# Shaping a minibinder against RecX

The target was the bacterial regulatory protein RecX.

Target sequence: MDDLRFSEAFAQYLVDNNVIGAEDALQALDEQRRRTPPIGRLALKGGLLNMKQVFAILAEQPETGLRFGEQAIFMGYLERPAMEALLDEQRRQRPGLGEILAEMGVVKKGALQKSRREFVRGMEAALV

Starting binder sequence: MSIYKRSTKKYEIKNAVKDDENRYIVYAVDKKTGKLYRAIVPAFTDEEIIKANLEKLKFEEMAQ

The predicted pose of the binder on its target:
């Protein structure tokens, strides 16, 4: 399960178990997104794209409807393995939902850790 | 986008945010169950089109 889908499922689990409210869950998910660096920024930082290429990609996306990484590949600016590495880096830099919830002060750290263990155990059982 | 506190027949709309792929993500709560849903709107869709078509959005439960 990728980190984003894990976070959404965990948020729903916490709401279902009355650990947090729906508004807090959505606020935490939004904060997680805001703290996650966009692919274009990571590509610039890593020297895989320059600013002119990023602007060209952004300018063409409305015409093609492609996502940023696919647009970069389509324009010949980026190879697929490099795009996949950027996505992996983005995932690594995504803050944990539990960390954000704890920072918000809406749930005690211990209760959150217990809920996370229960959620993970339940997910592992469902995979069978 | 100022879309929050609107409703469809089934959902109460909570928020709409734009992701790094120029897609609006519309968050909602099922009015009867309280479960979280979201709809991912195709990239580069005008806000006014989204607001006018809330009933037509494909909401998916966030847990699955």
């Amino acid at each position: 399960m990728d980190d984003l889908r894990f976070s959404e499922a965990f948020a729903q689990y916490l709401v279902d178990n009355n650990v947090i409210g729906a508004e807090d869950a959505l606020q935490a998910l939004d904060e997680q997104r805001r703290r996650t660096p966009p692919i274009g920024r990571l590509a610039l930082k890593g020297g895989l794209l320059n600013m002119k290429q990023v602007f060209a990609i952004l300018a063409e996306q409305p015409e093609t409807g492609l996502r940023f990484g696919e647009q970069a590949i389509f324009m010949g600016y980026l190879e697929r393995p490099a795009m996949e590495a950027l996505l992996d880096e983005q995932r690594r830099q995504r803050p944990g939902l539990g960390e954000i919830l704890a920072e918000m002060g809406v749930v005690k750290k211990g209760a959150l850790q217990k809920s996370r263990r229960e959620f993970v155990r339940g997910m592992e059982a469902a995979l069978v | 986008m100022s879309i929050y506190k609107r409703s469809t027949k089934k959902y109460e709309i909570k928020n709409a945010v734009k992701d790094d792929e120029n897609r609006y993500i519309v968050y909602a709560v099922d009015k009867k169950t309280g479960k979280l849903y979201r709809a991912i709107v195709p990239a580069f869709t005008d806000e006014e089109i989204i607001k006018a078509n809330l009933e037509k959005l494909k909401f998916e439960e966030m847990a699955q």

All structures and outcomes described here were computed rather than measured, and real binding may differ.

## The first two strands and nearby loops

In round 1, the binder bearing leucine in place of Val17 and arginine in place of Phe44 was predicted to form a looser complex than the starting design. Val17, on the first strand, had rested against target Arg33, and the loop residue Phe44 against target Gln61 and Pro62. The variant could not be placed reliably on the target, and neither substitution could be blamed alone.

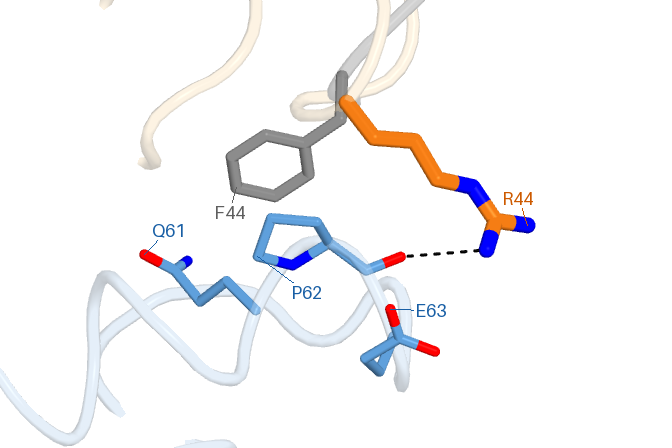
Arginine in place of binder Phe44 near target Gln61, Pro62 and Glu63, with the old side chain gray, the new one orange and target residues blue. The close-ups each come from a single predicted structure, whose polar contacts are dashed; a bond that most other predictions lack is treated as absent in the text.

In round 2, valine in place of Ile25 made predicted binding weaker. This second-strand isoleucine had only grazed target Arg33, yet removing a methyl group left no dependable binding arrangement. So faint a contact did not explain the result, and the starting design stood.

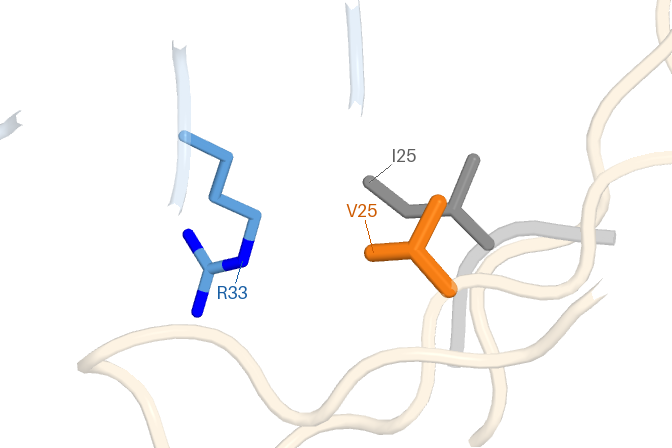
Valine in place of binder Ile25, with target Arg33.

In round 3, serine in place of Asn15 made for a far better binder in the prediction. The first-strand asparagine had lacked a steady partner, whereas serine formed a hydrogen bond to target Asp30. Packing also appeared between binder Val17 and target Arg34, binder Ile25 and target Arg33, and binder Tyr27 and target Leu29. The shorter side chain probably reached the carboxylate while letting the strands settle against the target helix. This became the best design so far.

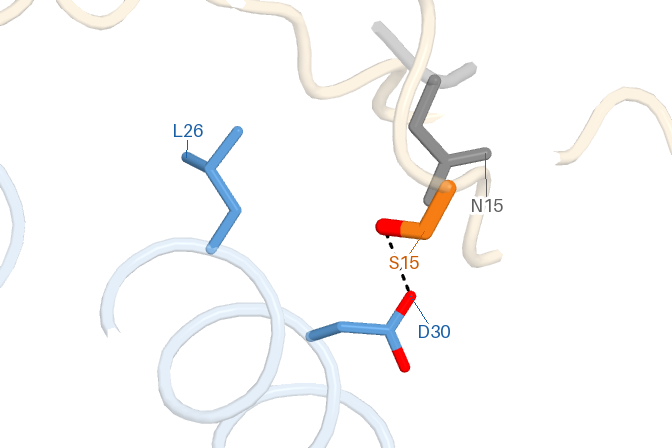
Serine in place of binder Asn15, with target Leu26 and Asp30.

With glutamate in place of Ala28, the complex in round 4 was predicted to be far looser than with the best design so far. The second-strand alanine had lain just within reach of target Leu26, and the variant found no reliable placement. A long, charged side chain may have been hard to accommodate there, so alanine stayed.

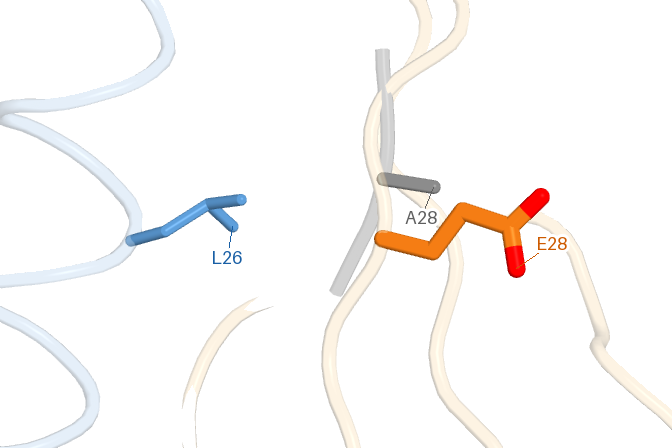
Glutamate in place of binder Ala28, with target Leu26.

In round 5, leucine in place of Ile25 made computed binding far weaker. Leucine still lay against target Arg33, and binder Lys14 gained packing with target Glu23. However, binder Ser15 and Glu21 lost their hydrogen bonds to target Asp30 and Gln61, respectively, and binder Val17 left target Arg34. Moving the side chain's branch point outward may have shifted the strands. Isoleucine was retained.

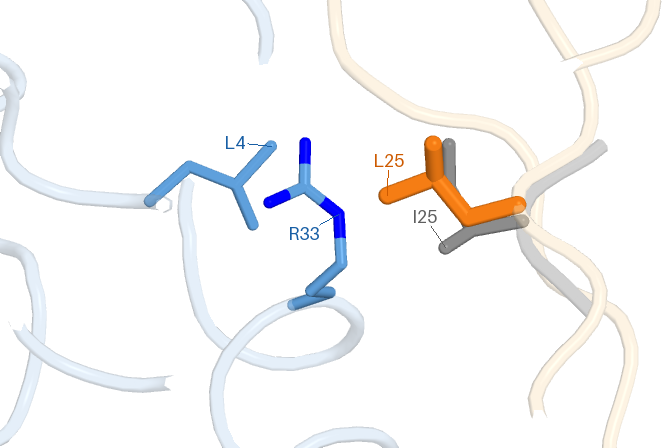
Leucine in place of binder Ile25, with target Leu4 and Arg33.

In round 6, valine in place of Ile3 and histidine in place of Lys14 made for a better predicted binder. Loop position 3 had no lasting target contact before or after. On the first strand, Lys14 had formed a salt bridge with target Glu23 and touched target Leu26; histidine instead packed against both and against target Gln27. Binder Arg38 also gained packing with target Glu8. The ring may have fitted this helical surface better, although neither substitution was tested alone. Both were carried forward.

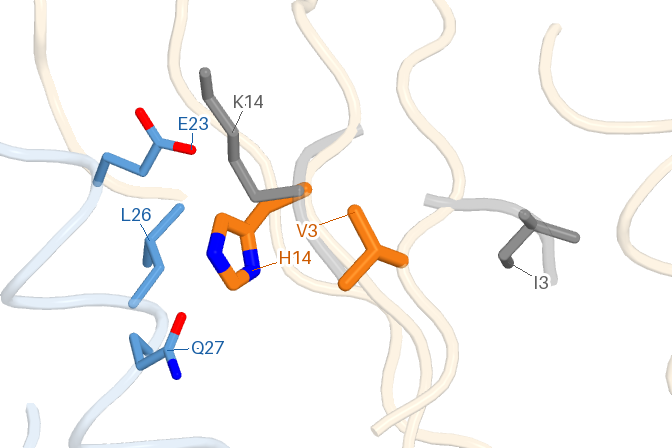
Histidine in place of binder Lys14 and valine in place of binder Ile3, with target Glu23, Leu26 and Gln27.

Round 7 returned to valine in place of Ile25, and the modelled complex was about as tight as with the best design so far. Valine preserved the packing against target Arg33. It shares isoleucine's branching near the backbone, and the improved interface perhaps tolerated a shortening that the starting design could not. Isoleucine remained.

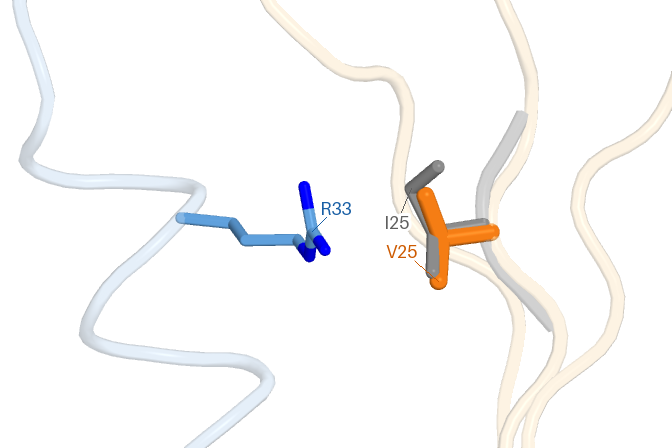
Valine in place of binder Ile25, beside target Arg33.

## The loops, the tail and the third strand

In round 8, leucine in place of Met62 made predicted binding far weaker. Methionine, in the binder's tail, had touched target Glu8 and Leu29, but leucine reached only Glu8. New hydrogen bonds, from binder Tyr27 to target Glu8 and from the backbone of binder Gln64 to target Arg5, did not compensate. Methionine was kept; its long, flexible chain probably reached a hydrophobic surface that branched leucine could not.

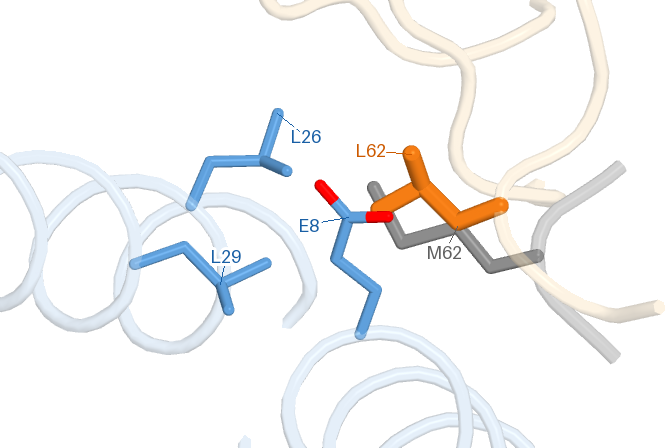
Leucine in place of binder Met62, with target Glu8, Leu26 and Leu29.

In round 9, serine in place of Asp20 and glutamine in place of Asn22 made for a worse binder in the model. Serine preserved the loop's packing with target Pro38 and its hydrogen bond to target Gln90, while second-strand position 22 still only brushed target Leu58. Binder Glu21 lost its salt bridge to target Arg67, but the contacts did not establish a cause. Neither substitution was kept.

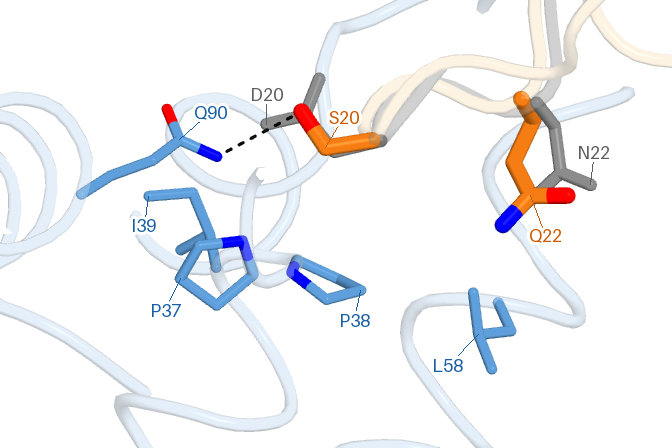
Serine in place of binder Asp20 and glutamine in place of binder Asn22, with target Pro37, Pro38, Ile39, Leu58 and Gln90.

With isoleucine in place of Val17 and phenylalanine in place of Leu36, the complex in round 10 was expected to be far looser. Val17 had contacted target Asp30, Arg33 and Arg34. Leu36, on the third strand, had nestled among target Ala11, Gln12, Ala22 and Leu26, its backbone hydrogen bonded to that glutamine. No convincing arrangement emerged, perhaps because one or both larger side chains crowded the interface, and the pair was dropped.

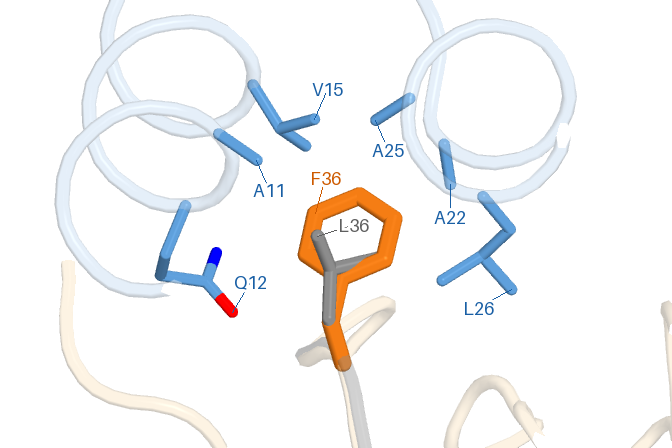
Phenylalanine in place of binder Leu36, laid onto the earlier design's pose, with target Ala11, Gln12, Val15, Ala22, Ala25 and Leu26.

In round 11, serine in place of Gln64 left predicted binding about the same. The terminal glutamine had scarcely reached target Arg5, and serine had no steady partner, so little seemed to depend on this side chain. Glutamine stayed.

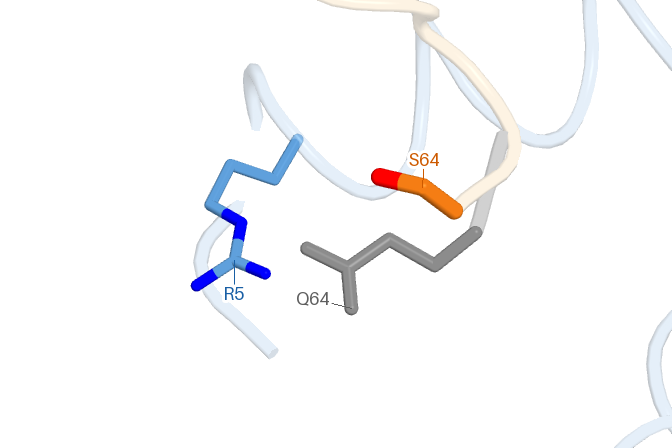
Serine in place of binder Gln64, with target Arg5.

In round 12, proline in place of Leu36 made for a far worse predicted binder, with no trustworthy placement. Proline lacks an amide hydrogen and fits strands poorly, so it may have disrupted both the backbone bond to target Gln12 and the surrounding packing. It was rejected.

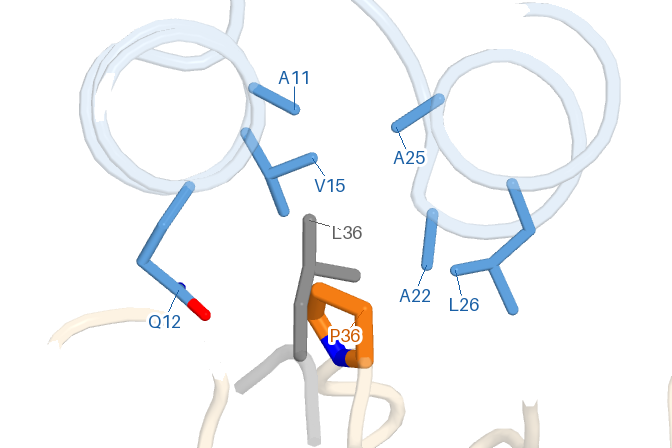
Proline in place of binder Leu36, with target Ala11, Gln12, Val15, Ala22, Ala25 and Leu26.

With glycine in place of Asp20, the computed complex in round 13 was far looser. Contacts with target Pro38 and Gln90 gave way to a hydrogen bond between the backbones of glycine and target Ile39. Binder Asp19 gained packing and a salt bridge with target Arg33, and binder Asn22 a hydrogen bond to target Gln61. Meanwhile, binder Glu21 lost its bond to the backbone of target Phe68, and binder Phe44 left target Gln61. Glycine's flexibility probably let the loop rearrange unfavorably, and aspartate was retained.

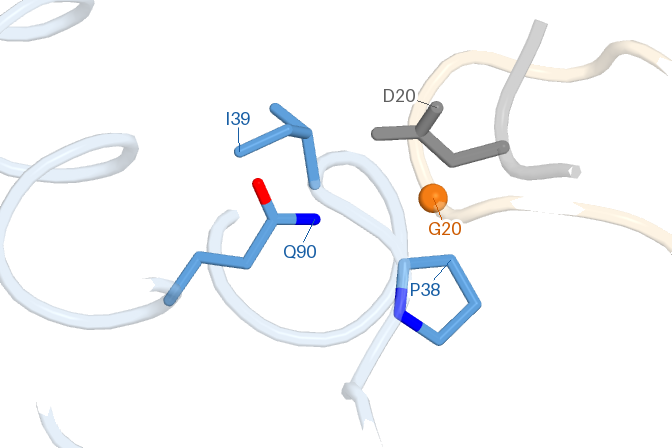
Glycine in place of binder Asp20, with target Pro38, Ile39 and Gln90.

In round 14, alanine in place of Leu36 made modelled binding far weaker and left the binder's placement uncertain. A lone methyl group was probably too small to fill the hollow among target Ala11, Gln12, Ala22 and Leu26. Leucine stayed.

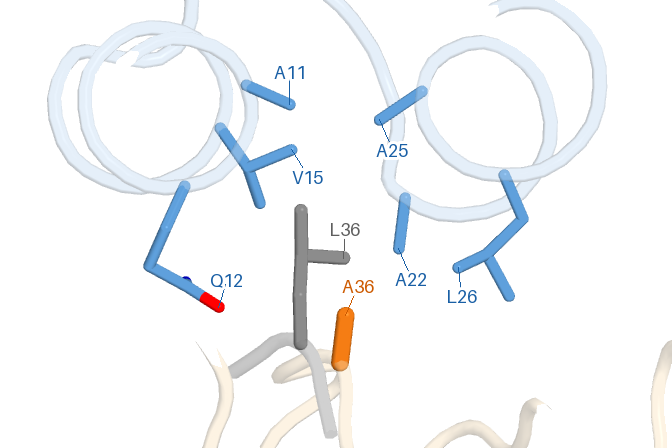
Alanine in place of binder Leu36, with target Ala11, Gln12, Val15, Ala22, Ala25 and Leu26.

In round 15, serine in place of Leu36 made for a far worse binder in the prediction, again without a reliable arrangement. Small and polar, serine presumably could not replace leucine's hydrophobic packing, and it was discarded.

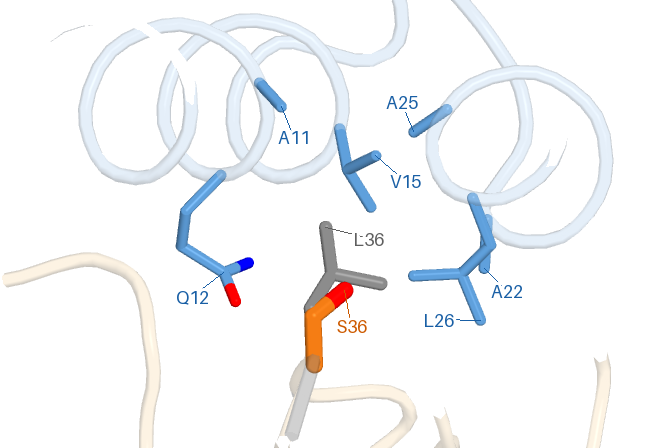
Serine in place of binder Leu36, laid onto the earlier design's pose, with target Ala11, Gln12, Val15, Ala22, Ala25 and Leu26.

With serine in place of Glu61, the complex in round 16 was predicted to be tighter than with the best design so far. Neither residue at this tail position touched the target steadily. Binder Glu21 lost its salt bridge to target Arg67, and binder Arg38 and Ala63 lost packing with target Glu8 and Gln12, respectively. These contacts did not explain the gain, but the substitution was kept.

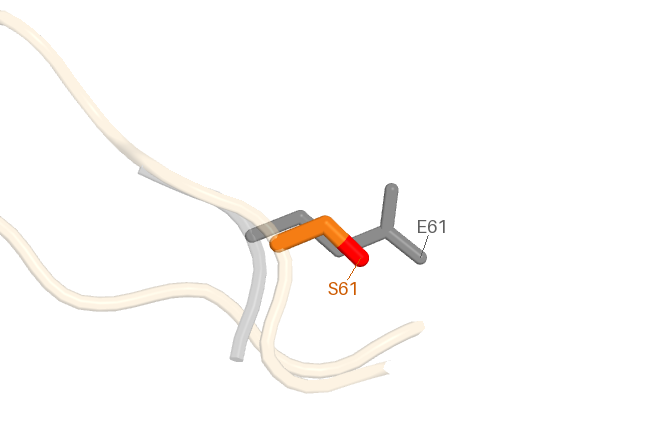
Serine in place of binder Glu61, with no target residue near enough to be drawn.

## The whole interface

The best design overall carried Val3, His14, Ser15 and Ser61, and was predicted to bind far better than the starting design.

Final binder sequence: MSVYKRSTKKYEIHSAVKDDENRYIVYAVDKKTGKLYRAIVPAFTDEEIIKANLEKLKFESMAQ

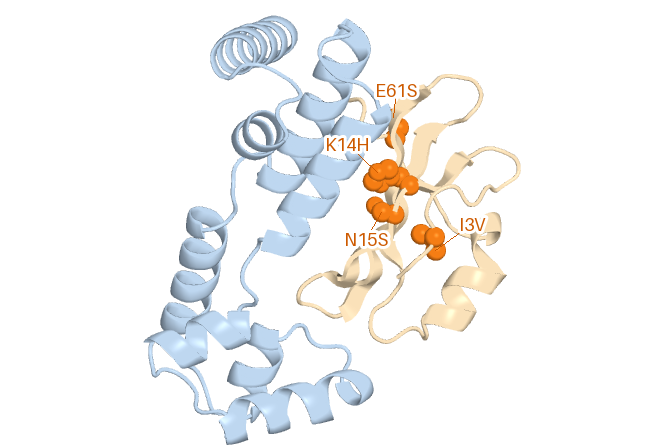
The final complex, with the target pale blue, the binder pale orange and side chains that differ from the start as orange spheres.

The predictions favored strands fitted closely against the target helix bearing Leu26, Asp30 and Arg33. On the binder, this meant a small hydrogen bond donor at position 15, supported by packing from Val17 and Tyr27. Histidine at 14 was favored together with valine at 3. Isoleucine suited position 25, where valine was tolerated only in the improved design.

Elsewhere, the predictions favored binder Leu36 in the hollow beside target Gln12, binder Met62 reaching target Leu29, binder Asp20 against target Pro38 and Gln90, and, for unclear reasons, binder Ser61. They argued against small residues or proline at binder position 36, leucine at 25 or 62, glutamate at 28 and glycine at 20.